Interviewer: What surface does the binder cover?

Designer: A patch of helix, strand and loop on a DUF1330 domain-containing protein from Bradyrhizobium. The binder is a nanobody. All structures and outcomes here are computed, not measured.

Interviewer: The target sequence is: MKTRYSVTLAMLAGFGLGAIAVQGLNAQATPPVYQVVEIEPSDMETYLKDYVPKAQAAIKSAGGKFLAAGGKTTTIEGEPPKPRIVIQQWDSVEKIKAYRDSAAFKELLPLRNKLAKFRSFAVEGLPQ

The starting nanobody is: QVQLVESGGGSVQPGESLRLSCQASGRIVDFSYMAWYRQAPGKQRELVARISYDGYKIYGDSAWGRFTISRDNTRNTVYLQMTSLNVEDTAVYYCNGILENWREPGEFPIYWGRGTQVTVSS

Folding the sequences together gives this model.
């Protein structure tokens, strides 16, 4: 992992340019990742009222961006999806794992496990 | 204001079938989730079946294998086809509807019907 500003690059830093990692060099896109979450709540009302607001706040604070959350689905082919679908954009899988290791997630885990079954996975996006 | 109105309840003999209907009135027709619950005298209300807008179905233990939930989004209606009814199915059956992506984030309006009685007795 390399910071976008450091250049340590150093390559020959002895010149006035040596310290400049040129911010523009970090313009090459690191692809985002998209987490798809399939949710089957056992108690839909309690899940929506008690879990969702807390989870959304924690995920946003951790850097997740919601692209879809419980929107109406239309099946184009095959079986209908699970009752509630969430799609989130993250900077990386590592950020997702950091959220899953966080105190905020662990605090929510008992409620999460009580109220719903989850299946989720991340897929790498195209370069932006 | 949205109202949910159940119909199709009644008295039947064991082994017979009934079809319950619940129609939403008012402007909101796109419930994210619709469900049937029931409550027998002296018991807690329990989920019978739930169906998502797109048709994903979940059944409670008491309904599995005997009851079928379906919905017609063009008529804003949810159905419960009950077969092989027995005395333990005697209850008030309630229609339920939940909206998601309501105009105010974090709000999930929930609507209940007044219920329809199903009585199974010989």
């Amino acid at each position: 992992m390399k910071t976008r500003y450091s250049v340590t690059l150093a390559m020959l830093a002895g010149f006035g340019l040596g310290a400049i990692a040129v911010q523009g060099l970090n313009a090459q896109a690191t692809p985002p990742v998209y987490q798809v979450v399939e949710i089957e709540p056992s108690d839909m009302e309690t899940y929506l009222k008690d879990y969702v607001p807390k989870a959304q706040a924690a995920i946003k604070s951790a850097g997740g961006k919601f692209l879809a959350a419980g929107g109406k689905t239309t099946t184009i082919e095959g079986e209908p999806p699970k009752p509630r679908i969430v799609i989130q954009q993250w900077d990386s899988v590592e950020k997702i794992k950091a959220y899953r290791d966080s105190a905020a997630f662990k605090e929510l885990l008992p409620l999460r496990n009580k109220l719903a079954k989850f299946r989720s996975f991340a897929v790498e996006g195209l370069p932006q | 204001q949205v109202q949910l109105v159940e119909s199709g309840g009644g008295s039947v003999q064991p082994g017979e079938s009934l079809r319950l209907s619940c129609q939403a009135s008012g402007r909101i027709v796109d419930f994210s989730y619709m469900a049937w619950y029931r409550q027998a005298p002296g018991k807690q209300r329990e989920l019978v079946a739930r169906i998502s807008y797109d048709g994903y179905k979940i059944y409670g233990d008491s309904a599995w294998g005997r009851f079928t939930i379906s919905r017609d989004n063009t008529r804003n209606t949810v159905y419960l086809q009950m077969t092989s009814l027995n005395v333990e199915d005697t209850a008030v059956y309630y229609c339920n509807g939940i909206l998601e992506n309501w105009r105010e984030p974090g709000e999930f309006p929930i609507y209940w019907g007044r219920g329809t009685q199903v009585t199974v007795s010989s």

Numbering runs sequentially along each chain, and each variant is built on and compared with the best design so far, the reference. Is the binder worse after Y33R and G55A?

Designer: Yes, it is predicted to bind far worse. The binder's Tyr33, in CDR1, rests on target Met44 and Pro83, while its Gly55, in CDR2, grazes target Pro80. Arginine may suit that nonpolar patch poorly, but no reliable pose emerges to show it.

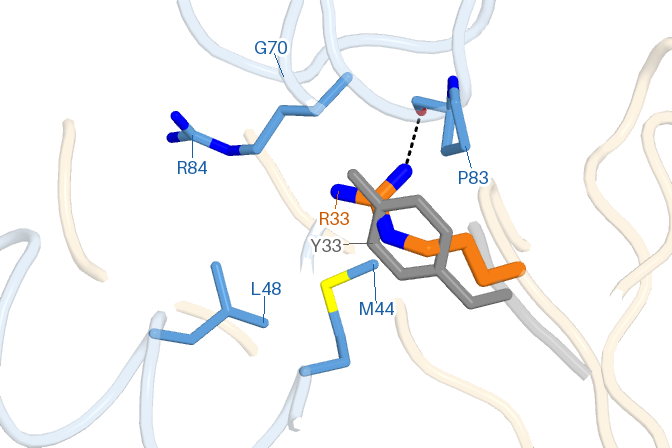
Y33R near target Met44 and Pro83, with the old side chain gray, the new one orange and target residues blue. The close-ups each come from a single predicted structure, whose polar contacts are dashed; the text goes by what most predictions agree on, which may be fewer bonds.

Interviewer: Suppose D54N and N101T were introduced. What would happen?

Designer: Binding would be expected to weaken. In CDR2, Asp54 hydrogen-bonds to target Thr73 and Thr75. Neutral asparagine keeps the Thr73 bond and reaches the target's Pro81 backbone, but loses Thr75. In CDR3, threonine drops Asn101's faint contact with target Ala69 and Gly70.

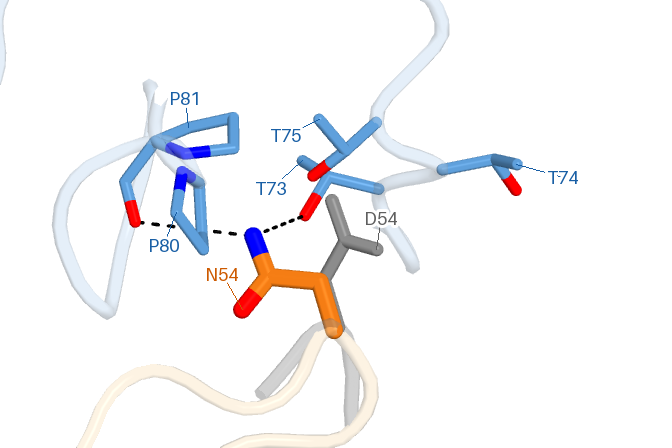
D54N beside target Thr73, Thr75 and Pro81.

Interviewer: Is Y33L with I58F an upgrade?

Designer: No, a large predicted downgrade. Binder Leu33 still meets target Met44 and Pro83, and Phe58, in CDR2, still meets target Glu40. Nearby, though, binder Arg50 and Ser52 lose their packing on Met44 and Pro83 respectively, so the new shapes may disturb their neighbours.

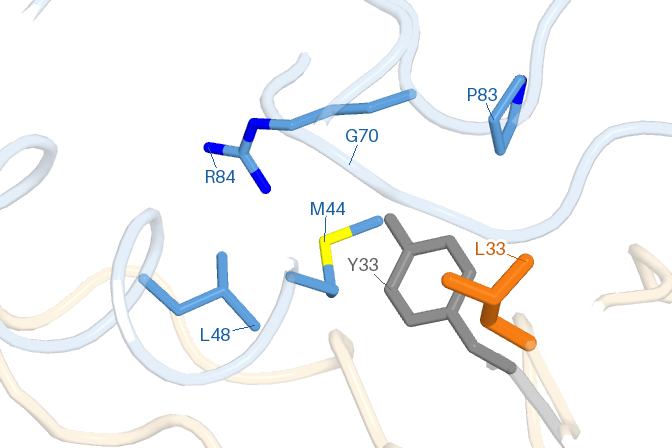
Y33L beside target Met44 and Pro83.

Interviewer: Say what Y33W and D54H do to the interaction.

Designer: They greatly loosen the modelled interaction, leaving no dependable pose. Both enlarge side chains already touching the target, one at Met44 and Pro83, the other along Thr73 to Thr75, so crowding is possible.

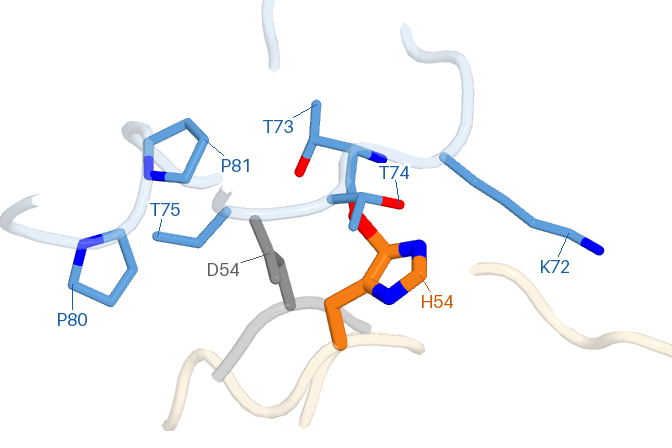
D54H beside target Thr73, Thr74 and Thr75.

Interviewer: What consequence do N101D and I110Y have?

Designer: Predicted binding becomes much weaker. In CDR3, Asn101 brushes target Ala69 and Gly70, and Ile110 lies against target Glu45. The variant cannot be placed reliably, so I can't separate added charge from added bulk.

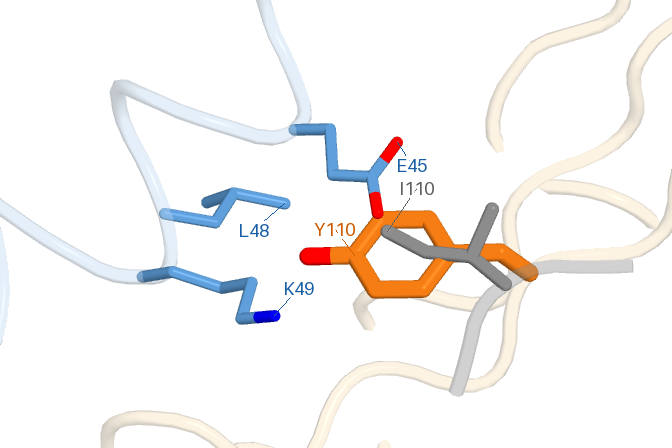
I110Y near target Glu45, Leu48 and Lys49.

Interviewer: How would you categorise D54S with I110P?

Designer: Strongly affinity-reducing in the prediction, with no trustworthy pose. Serine may reach the target's threonines less well than aspartate, and proline could distort CDR3 where it meets target Glu45.

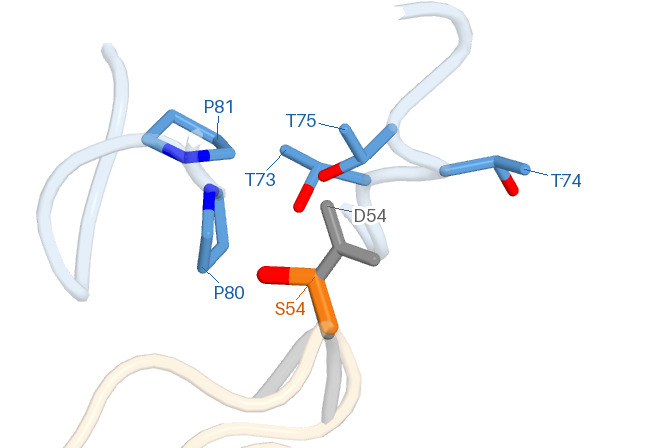
D54S laid onto the reference's pose, near target Thr73 and Thr75.

Interviewer: Is the binder worse than the reference after S32N and I58V?

Designer: No, it is predicted to bind better, and this becomes the reference. In CDR1, Ser32 has no stable contact, whereas the longer asparagine hydrogen-bonds to the target's Gly70 backbone and leans on its Lys72. Binder Val58 stays against target Glu40. Elsewhere, binder Arg50 gains a bond to the target's Pro41 backbone, and binder Glu100 meets target Leu48. Either mutation could be responsible.

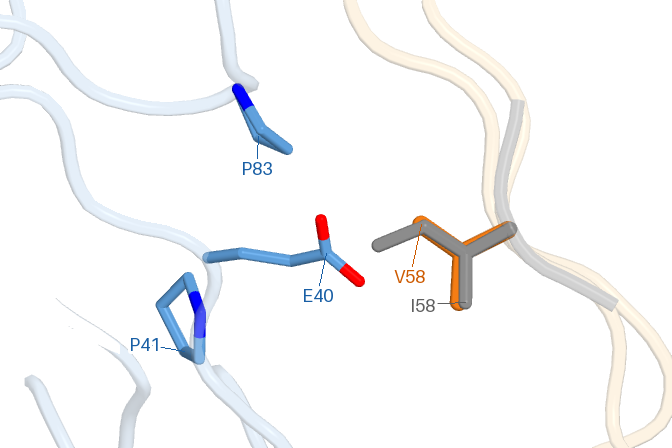
I58V beside target Glu40 and Pro41.

Interviewer: What would happen with E100I and P105I?

Designer: Modelled binding would weaken. In CDR3, Glu100 forms a salt bridge with target Arg84, which isoleucine cannot, and its contact with target Leu48 goes too. Binder Ile105 only skims target Gln56 and Lys60, where proline has no lasting contact, probably too little to compensate.

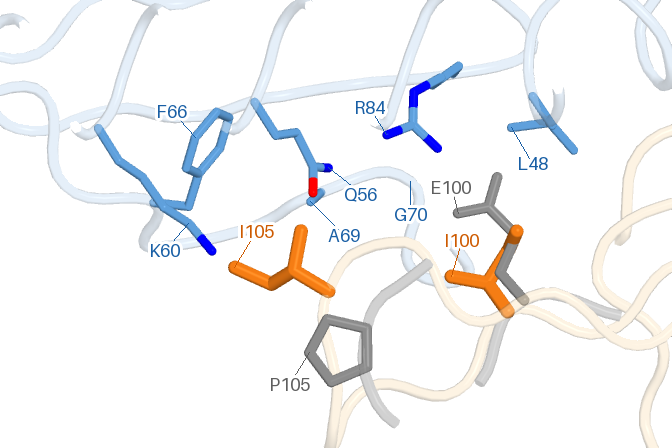
E100I and P105I with target Leu48, Gln56, Lys60 and Arg84.

Interviewer: Is F31L with D54R an upgrade?

Designer: No, a steep computed downgrade, without a reliable pose. In CDR1, Phe31 only grazes target Lys72. At binder position 54, a long positive side chain replaces a short negative one and may not fit against the target's threonines.

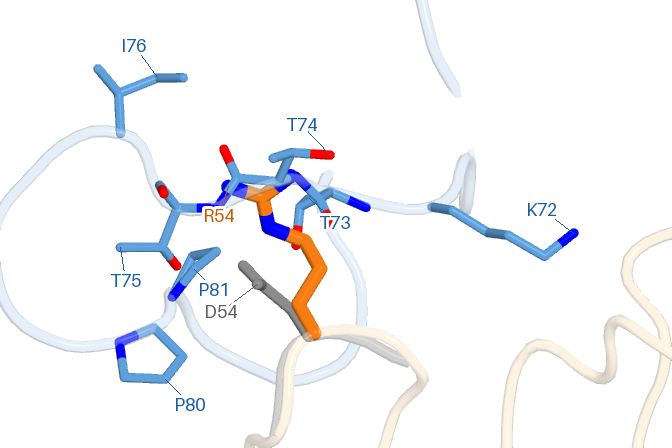
D54R laid onto the reference's pose, near target Lys72, Thr73 and Thr75.

Interviewer: What do D54S and E100I do to the interaction?

Designer: They are predicted to loosen it greatly. Binder Ser54 holds target Thr73 but not Thr75, and binder Ile100 forfeits the salt bridge to target Arg84. Weakening separate polar patches together may explain the drop.

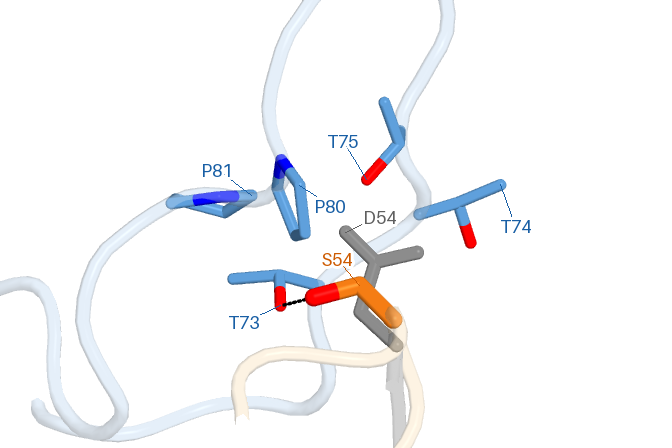
D54S beside target Thr73, Thr74 and Thr75.

Interviewer: What follows from Y53E and Y56T?

Designer: Computed binding becomes much weaker, and no convincing pose remains. In CDR2, Tyr53 lies against target Lys72, while Tyr56 covers target Pro80 to Pro83 and hydrogen-bonds to its Glu40 and Lys82. Losing both rings plausibly costs packing.

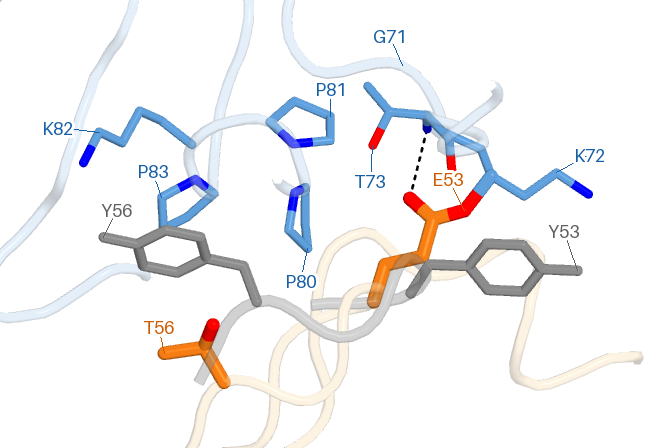
Y53E and Y56T near target Lys72 and Pro80 to Pro83.

Interviewer: Categorise D54G with Y56A.

Designer: Roughly affinity-neutral, as modelled, so the reference stays. Binder Gly54 keeps only a backbone hydrogen bond to target Thr75, and binder Ala56 touches only target Pro83. The contacts don't explain why losing so much costs so little, but they caution against calling either original side chain indispensable.

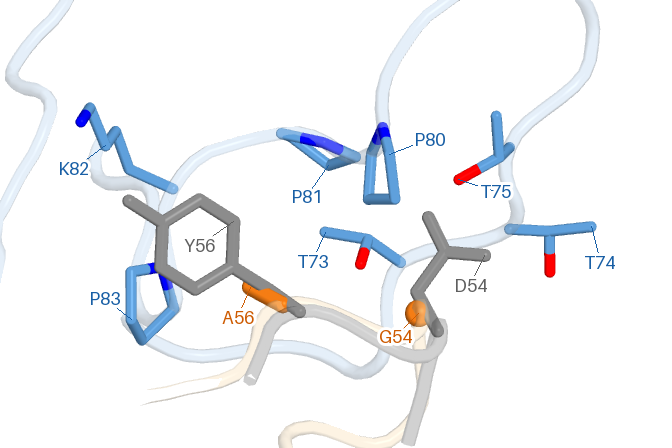
D54G and Y56A with target Thr75 and Pro83.

Interviewer: Is the binder worse after V58T and P109E?

Designer: No, predicted binding is better, making this the new reference. Threonine is about valine's size, but its hydroxyl turns simple packing against target Glu40 into a hydrogen bond. The binder's framework Tyr37 also gains a bond to target Asp43. Position 109, in CDR3, has no stable contact before or after, though an indirect contribution remains possible.

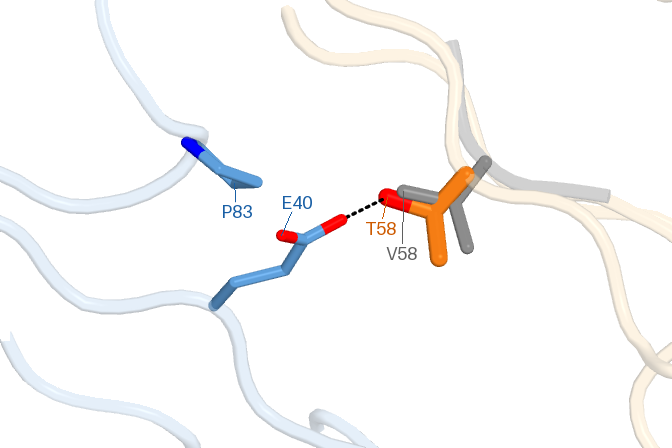
V58T beside target Glu40 and Pro83.

Interviewer: Suppose Y33F and G106R were introduced?

Designer: Binding would be expected to weaken sharply. Binder Phe33 still rests on target Met44 and Pro83, and Arg106, in CDR3, skims target Val52 and Gln56 as glycine does. The bond from binder Tyr37 to target Asp43 disappears, but contacts at the mutated sites explain little.

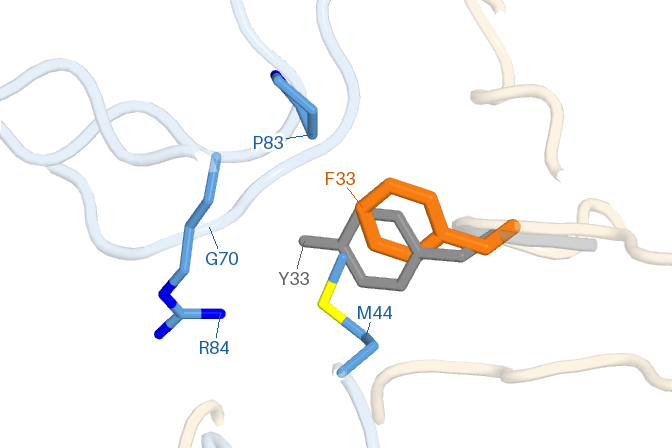
Y33F beside target Met44 and Pro83.

Interviewer: Is I98L with P105Q an upgrade?

Designer: No, a large predicted downgrade. In CDR3, Leu98 keeps target Met44 but trades Glu45 for Leu48, and Gln105 turns a faint touch on target Gln56 into a hydrogen bond. However, binder Asn32 leaves target Lys72 and binder Tyr37 loses target Asp43, suggesting a wider shift in fit.

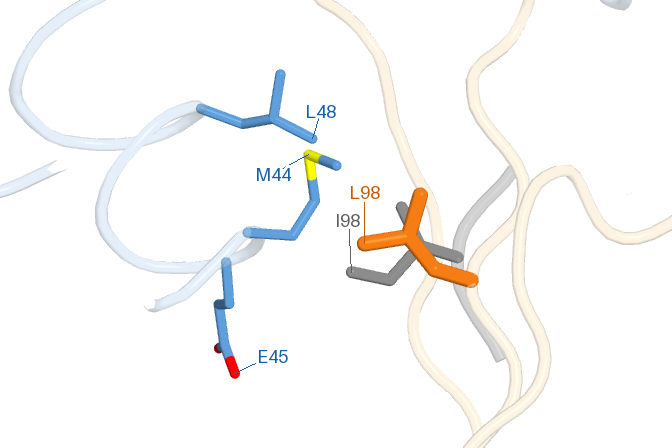
I98L beside target Met44, Glu45 and Leu48.

Interviewer: Say what R50K and Y53E do.

Designer: They loosen the modelled interaction severely, leaving the pose uncertain. In CDR2, Arg50 bonds to the target's Pro41 backbone and lies against its Met44. Lysine keeps the charge but not the hydrogen-bonding geometry. Y53E also removes the ring beside target Lys72, so either could matter.

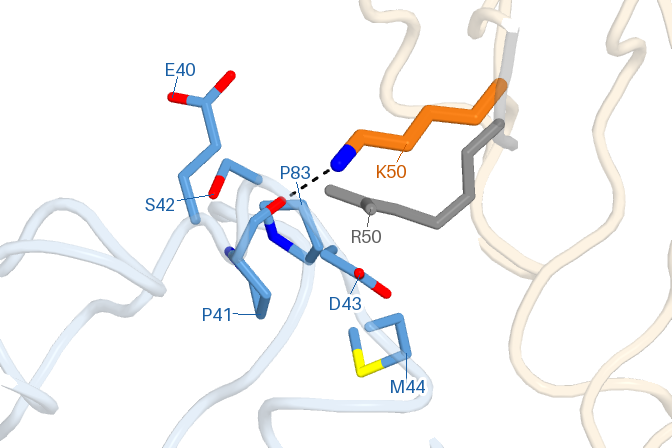
R50K near target Pro41 and Met44.

Interviewer: What consequence do R50W and G106Q have?

Designer: Predicted binding becomes weaker. Binder Trp50 covers target Pro41, Met44 and Pro83 and bonds to the backbone of Ser42 instead of Pro41, while binder Gln106 bonds to target Gln56. But binder Tyr33 loses target Pro83 and binder Asp54 loses target Pro80, so the larger ring may displace its neighbours.

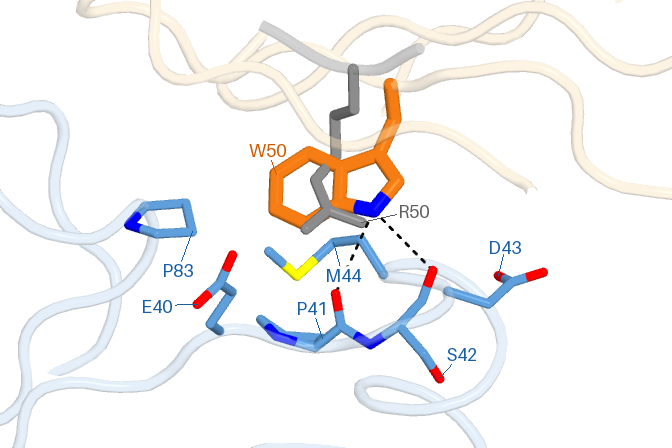
R50W among target Pro41, Ser42, Met44 and Pro83.

Interviewer: How would you categorise S52D with Y56F?

Designer: Affinity-reducing, by prediction. Lacking the hydroxyl, binder Phe56 still touches target Glu40 and Lys82 but no longer hydrogen-bonds to them. In CDR2, Asp52 makes only glancing contact around target Pro83, much like serine, so its charge may lack a good partner.

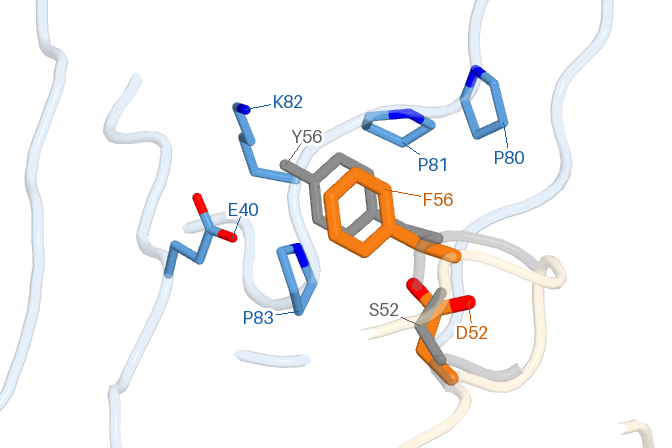
S52D and Y56F near target Glu40, Lys82 and Pro83.

Interviewer: Which design is best overall?

Designer: The one carrying S32N, I58T by way of valine, and P109E. It is predicted to bind far better than the start, with a confidently modelled interface.

Its sequence is: QVQLVESGGGSVQPGESLRLSCQASGRIVDFNYMAWYRQAPGKQRELVARISYDGYKTYGDSAWGRFTISRDNTRNTVYLQMTSLNVEDTAVYYCNGILENWREPGEFEIYWGRGTQVTVSS

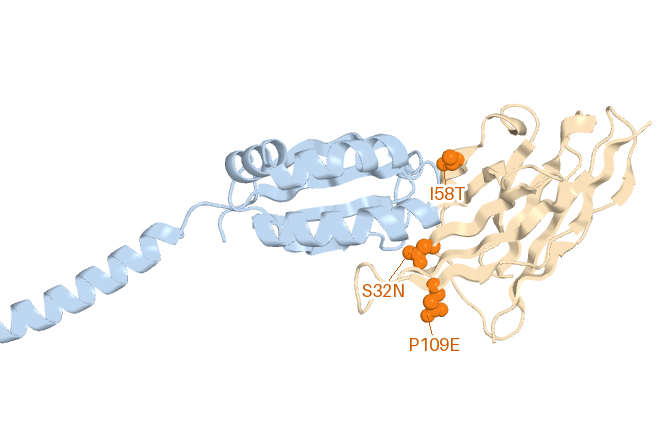
The final complex, with the target pale blue, the binder pale orange and side chains that differ from the start as orange spheres.

Interviewer: So what does this target want from a binder?

Designer: The predictions favor close packing around target Met44, supplied by binder Tyr33, Arg50 and Ile98, with binder Phe108 and Ile110 along the same helix. Around that, they favor well-placed polar groups: asparagine at binder position 32 for the target's Gly70 backbone, a small hydroxyl side chain at 58 for its Glu40, tyrosine at 37 for its Asp43, and glutamate at 100 for its Arg84. Binder Tyr53, Asp54 and Tyr56 cover the target's loop from Lys72 to Pro83, although glycine at 54 with alanine at 56 does about as well.

They disfavor variants that replace binder Tyr33 or Arg50, even conservatively, put bulk at 54, put glutamate at 53 or remove the charge at 100. Because the mutations come in pairs, each preference is an inference. Throughout, a new contact has to be weighed against what the rest of the interface loses.